# Fitting a nanobody to a mixed polar and nonpolar surface

How can a binder cover exposed hydrophobic side chains while satisfying the acids and amides beside them? This site on UPF0235 protein A3I40_04020, from the Parcubacteria group, poses that problem: methionine, aromatic rings and leucines lie among carboxylates, glutamines and loop backbone.

Target sequence: MKISVKVRTGAREEGVEEIDDNSFLVRVKAEPIDDKANKALLRVLARYFQVTPSVIKIIHGRSSKHKLIDVPLDNGQL

Starting nanobody: QVQLVESGGGLVQAEGSLRLSCLVSGDIKYVISAGWYRQAPGKQREFVARIPNYRPDEYADSVRGRFTISKDNSKKTLYLQMGSLQPEDTAVYYCRLDSSGDYWGQGTQVTVSS

All structures and outcomes here are computed predictions about the interface, not measurements. Each trial makes substitutions in the parent sequence, meaning the best nanobody so far, and is compared with it. Residues belong to the binder unless assigned to the target.

## Trial 1

Does Tyr30Ile with Ser100Gly strengthen, weaken or preserve binding? It weakens binding, by this prediction. In CDR1, Tyr30 rests against target Met1, Phe24, Phe49 and Leu73 and hydrogen-bonds to target Glu18, which Ser100 in CDR3 only grazes. The variant cannot be placed reliably, but isoleucine plausibly covers this hydrophobic patch less well than a ring.

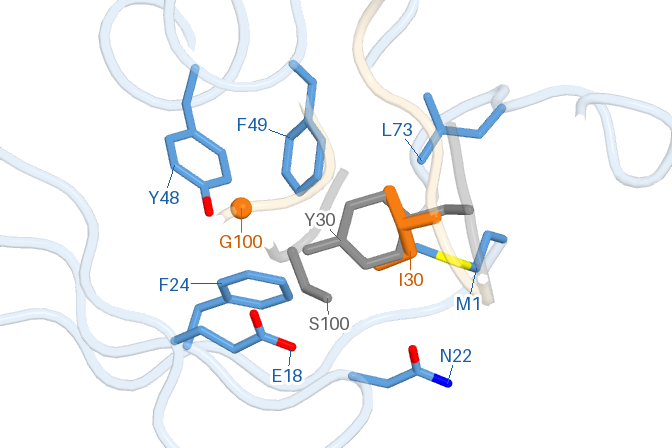
Tyr30Ile and Ser100Gly, with old side chains gray, new ones orange, and target residues including Glu18, Phe24 and Phe49 blue. Here and below, any dashes link polar atoms that lie close in one sampled model; only those that persist from model to model count as bonds in the text.

## Trial 2

After Lys29Gln and Leu97Trp, does the binder attach better? No, it is predicted to attach less well. Lys29 forms a salt bridge with target Asp21, and Leu97 meets target Leu78. The new contacts are uncertain; either the lost charge or tryptophan's bulk could be responsible.

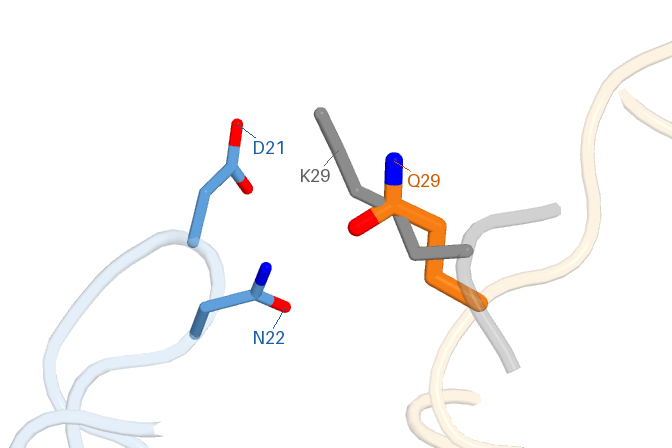
Lys29Gln, overlaid on the parent's pose, beside target Asp21 and Asn22.

## Trial 3

Where does Lys29His with Ser99Tyr stand against the parent sequence? Far behind, in predicted binding. Mostly neutral histidine is probably a poor partner for target Asp21, while tyrosine adds bulk where Ser99 merely brushes target Tyr48. No dependable structure shows what either does.

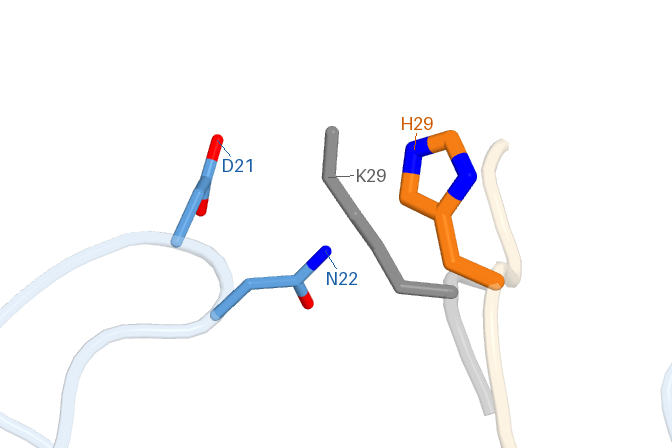
Lys29His, overlaid on the parent's pose, near target Asp21 and Asn22.

## Trial 4

Do Val31Leu and Ser100Val favor binding or disfavor it? They disfavor it, as modelled. Val31 only skims target Leu73 and Leu78, as Ser100 does target Glu18. These faint contacts do not explain the loss, and the variant's placement is unresolved.

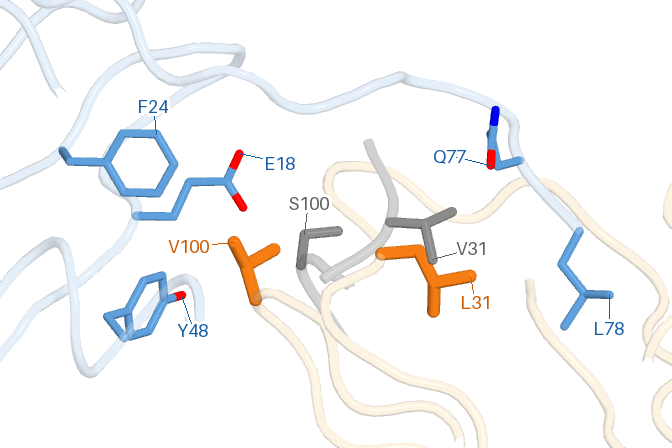
Val31Leu and Ser100Val with target Glu18, Tyr48 and Leu78.

## Trial 5

How do Arg55His and Ser100Pro alter recognition of the target? Predicted recognition worsens. Arg55 in CDR2 lies at the fringe of target Gln50, Val51 and Thr52, and Ser100 is also peripheral. Proline might distort CDR3, but no trustworthy model supports an explanation.

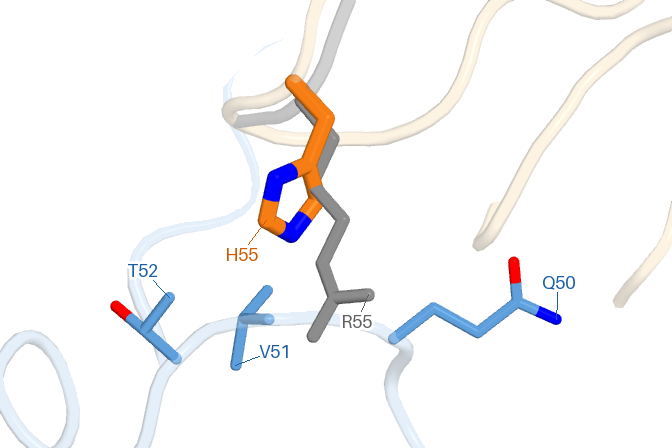
Arg55His beside target Gln50, Val51 and Thr52.

## Trial 6

Are Tyr30Phe, Ala34Thr and Asn53Pro likely to make the binder stickier? No, it is expected to be far less sticky. The substitutions remove the hydroxyl that bonds to target Glu18 and the amide that bonds to the backbone of target Asp74. They also enlarge Ala34, which lightly touches target Leu78. The resulting arrangement is unclear, and no single substitution can be blamed.

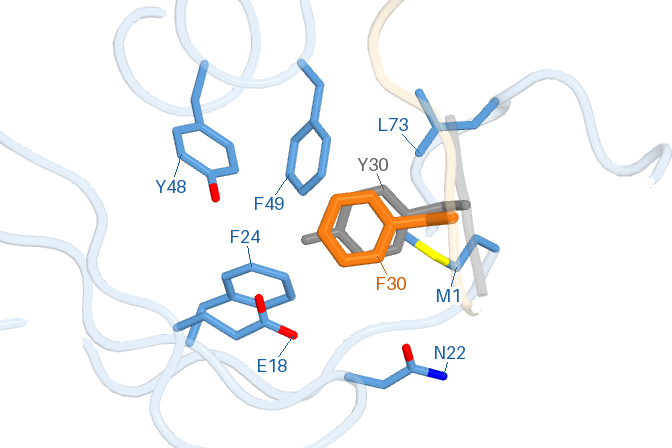
Tyr30Phe, overlaid on the parent's pose, among target Met1, Glu18, Phe24 and Phe49.

## Trial 7

Does Ile32Phe with Tyr54Arg strengthen, weaken or preserve binding? It weakens binding, by this prediction. Ile32 nestles against target Tyr48, Phe49 and Gln50, and Tyr54 against target Pro72. A rigid ring may crowd the first site, or a charge may suit the second poorly, though the variant has no convincing placement.

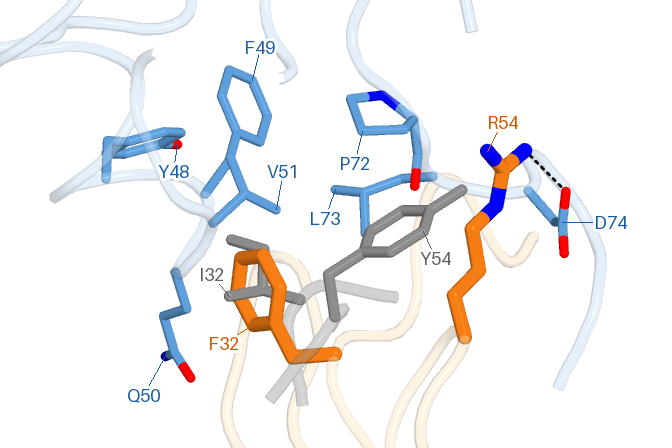
Ile32Phe and Tyr54Arg with target Tyr48, Phe49, Gln50 and Pro72.

## Trial 8

After Asn53Pro and Tyr54Thr, does the binder attach better? Yes, it is predicted to, and this variant becomes the parent sequence. Asn53 lay against target Leu73 and bonded to the backbone of target Asp74. Pro53 instead sits against target Gln50 and Val51, with a backbone-to-backbone hydrogen bond to target Asp74. The smaller Thr54 only brushes target Val51, Pro72 and Asp74.

Elsewhere, Ile32 leaves target Tyr48, and framework Lys71 and Asn73 lose their salt bridge and hydrogen bond, respectively, to target Asp74. A better-seated CDR2 may outweigh these losses, although the credit belongs to the pair.

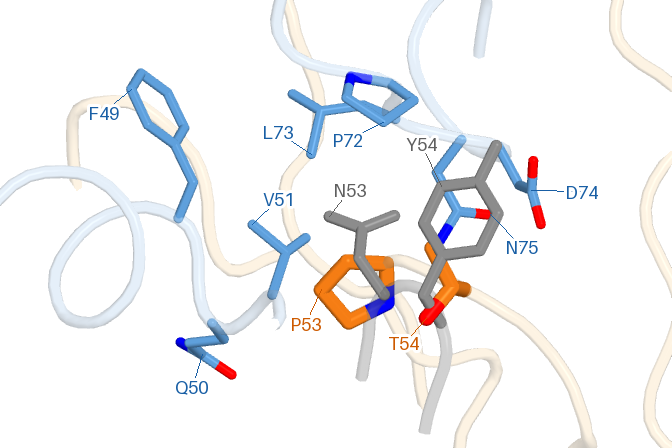
Asn53Pro and Tyr54Thr with target Gln50, Val51, Pro72 and Asp74.

## Trial 9

Where do Tyr30Phe, Arg50Lys and Asp57Thr leave the binder? Behind the parent sequence, in predicted binding. Phe30 keeps target Met1, Phe24 and Phe49 but loses target Leu73 and the hydrogen bonds that Tyr30 now makes to target Glu18 and Tyr48. The shorter Lys50 drops arginine's hydrogen bond to target Gln50, a plausible cost. Position 57 makes no lasting contact either way.

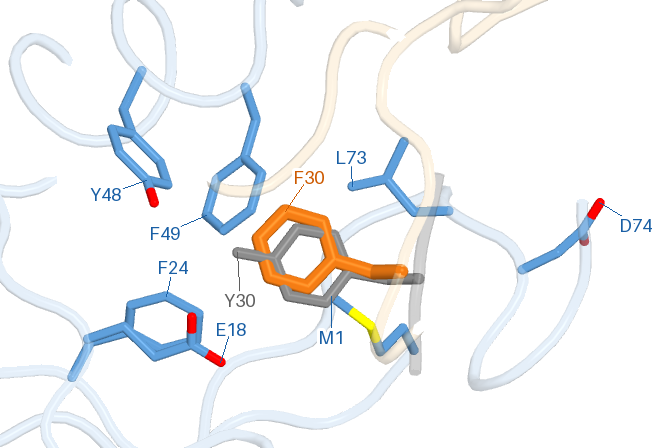
Tyr30Phe among target Met1, Glu18, Phe24, Tyr48 and Phe49.

## Trial 10

Do Val31Tyr, Ile51Leu and Arg55Ile favor binding or disfavor it? They strongly disfavor it, as modelled. Val31 now lies against target Asn75 and Leu78. Ile51 touches target Asn75 and bonds to it through its own backbone, while the backbone of Arg55 bonds to target Asp74. The new geometry is uncertain, but tyrosine may crowd this target loop.

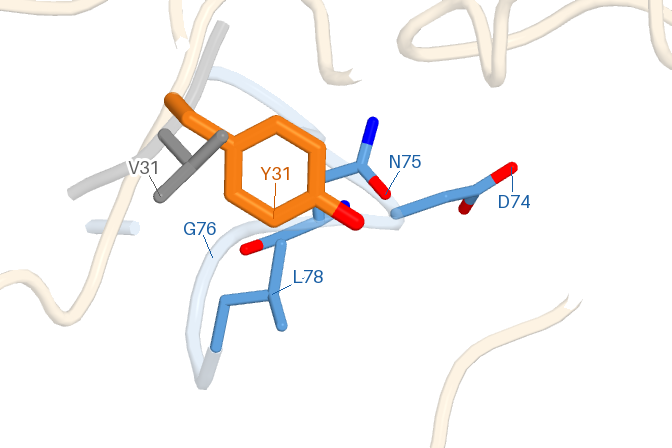
Val31Tyr, overlaid on the parent's pose, near target Asn75, Gly76 and Leu78.

## Trial 11

How do Val31His and Thr54Phe alter recognition? Predicted recognition worsens greatly. Rings replace compact side chains beside target Asn75 and Leu78 and near target Pro72. No reliable complex emerges, but every enlargement of Val31 has accompanied a loss, suggesting limited room.

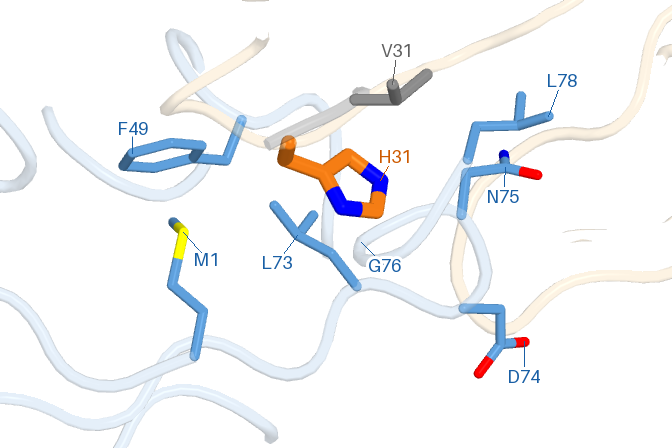
Val31His, overlaid on the parent's pose, near target Leu73, Asn75 and Leu78.

## Trial 12

Are Tyr30Phe and Arg50Ile likely to make the binder stickier? No, it is expected to be less sticky. Phenylalanine cannot keep the hydroxyl's bonds to target Glu18 and Tyr48, nor can isoleucine keep arginine's bond to target Gln50. Although its placement is doubtful, this variant echoes trial 9.

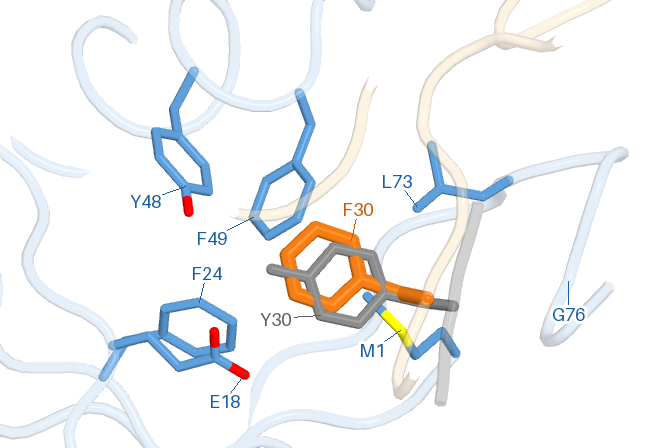
Tyr30Phe with target Glu18, Phe24, Tyr48 and Phe49.

## Trial 13

Does Ile32Leu with Pro53Asn strengthen, weaken or preserve binding? It roughly preserves binding, by this prediction, and the parent sequence stays. Leu32 keeps target Phe49 and trades target Gln50 for Tyr48. Asn53 gives up proline's packing against target Gln50 but hydrogen-bonds to the target backbone at Phe49, Gln50, Asp74 and Asn75.

Pro52 and Thr54 gain contacts with target Gln50, while Asp98 loses its bond there and Lys71 leaves target Leu78. Gains and losses appear to cancel.

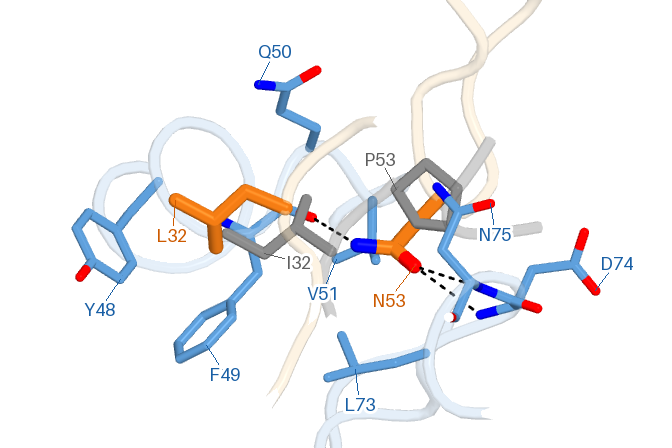
Pro53Asn and Ile32Leu with target Tyr48, Phe49, Gln50 and Asn75.

## Trial 14

After Tyr30Lys, Pro52Ser and Asp98Lys, does the binder attach better? No, it is predicted to attach far less well. Lysines replace the ring on the hydrophobic patch and the carboxylate that bonds to target Gln50. Serine may loosen the backbone at Pro52, which bonds to target Asn75. Any of these could hurt, and the new contacts remain unknown.

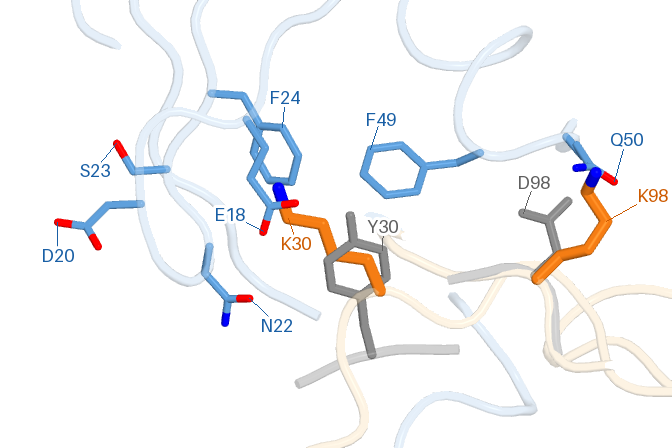
Tyr30Lys and Asp98Lys, overlaid on the parent's pose, near target Glu18, Phe24, Phe49 and Gln50.

## Trial 15

Where do Ser33Glu, Thr54Pro and Leu97Asn leave the binder? Far behind the parent sequence, in predicted binding. Glutamate adds size and charge where Ser33 skims target Gln50 and Asn75, proline constrains CDR2, and asparagine removes a nonpolar partner of target Leu78. Without a credible structure, these are only candidate causes.

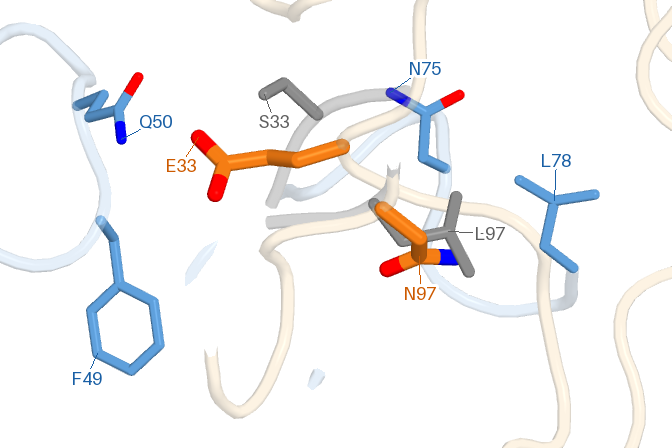
Ser33Glu and Leu97Asn, overlaid on the parent's pose, near target Gln50, Asn75 and Leu78.

## Trial 16

Do Tyr30Phe, Asp57Thr and Asp102Pro favor binding or disfavor it? They favor it, as modelled, and all are carried forward. Phe30 still covers target Met1, Phe24 and Phe49, without tyrosine's hydrogen bonds. Positions 57 and 102 make no stable target contact before or after, yet Ser33 gains a hydrogen bond to target Gln50, and Asn73 gains one to the backbone of target Gln77.

Trial 9 also contains Tyr30Phe and Asp57Thr, so the difference presumably lies in keeping Arg50, an indirect effect of Pro102 in CDR3, or both.

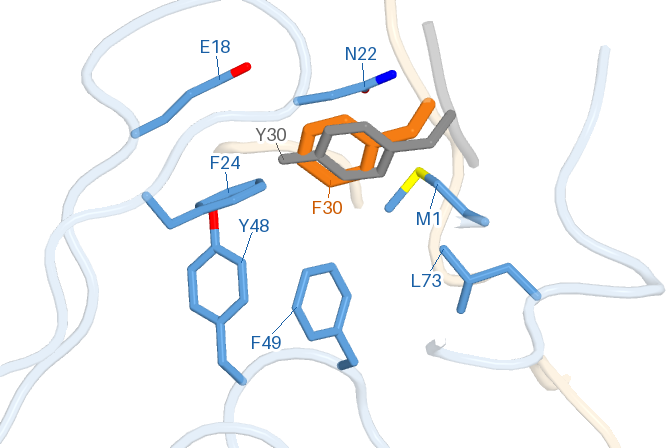
Tyr30Phe with target Met1, Glu18, Phe24 and Phe49.

## Trial 17

How do Ile28Val and Arg55Gly alter recognition? Predicted recognition improves, and both are kept. Arg55 has no persistent contact in this parent sequence, whereas the backbone of Gly55 hydrogen-bonds to target Asn75. Position 28 holds no steady contact either way, and Asn73 loses its bond to target Gln77. Glycine's flexibility may let CDR2 approach the target loop, though its effect is not isolated.

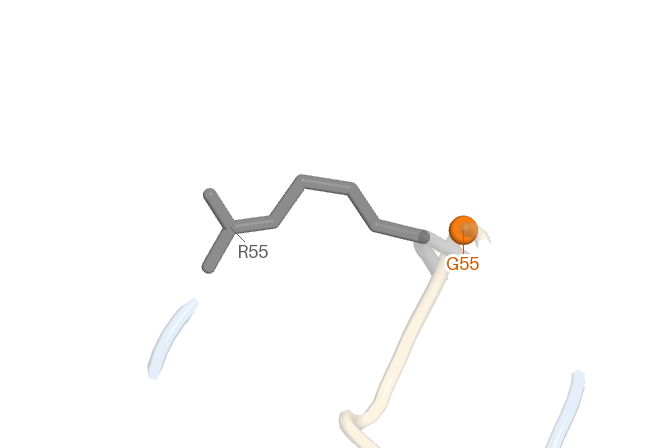
Arg55Gly, with no target residue close enough to be drawn.

## What this target wants

The best design comes from trial 17 and is predicted to bind far better than the start. It carries Ile28Val, Tyr30Phe, Asn53Pro, Tyr54Thr, Arg55Gly, Asp57Thr and Asp102Pro.

Final sequence: QVQLVESGGGLVQAEGSLRLSCLVSGDVKFVISAGWYRQAPGKQREFVARIPPTGPTEYADSVRGRFTISKDNSKKTLYLQMGSLQPEDTAVYYCRLDSSGPYWGQGTQVTVSS

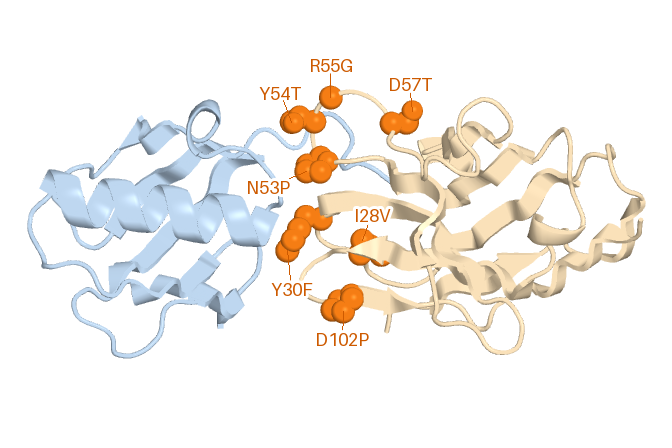
The final complex, with the target pale blue, the binder pale orange and substituted side chains as orange spheres.

In CDR1, the predictions favor an aromatic ring at position 30 over target Met1, Phe24 and Phe49, with the hydroxyl dispensable. Around it, they favor positive Lys29 facing target Asp21, compact Val31 beside target Gly76, and an aliphatic residue at 32 against target Tyr48 and Phe49.

Target Gln50 takes polar partners in Ser33, Arg50 and Asp98. Target Asp74 and Asn75 are met largely by CDR2 backbone, where Pro52, Pro53, Thr54 and Gly55 form the favored loop, although asparagine at 53 is tolerated alongside Leu32. Framework Lys71 and Lys76 cover target Leu78.

The predictions discourage neutralizing Lys29, removing the ring at 30, enlarging Val31, replacing Arg50, or introducing glutamate at 33 or lysine at 98. Because every trial combines substitutions, each of these preferences remains an inference.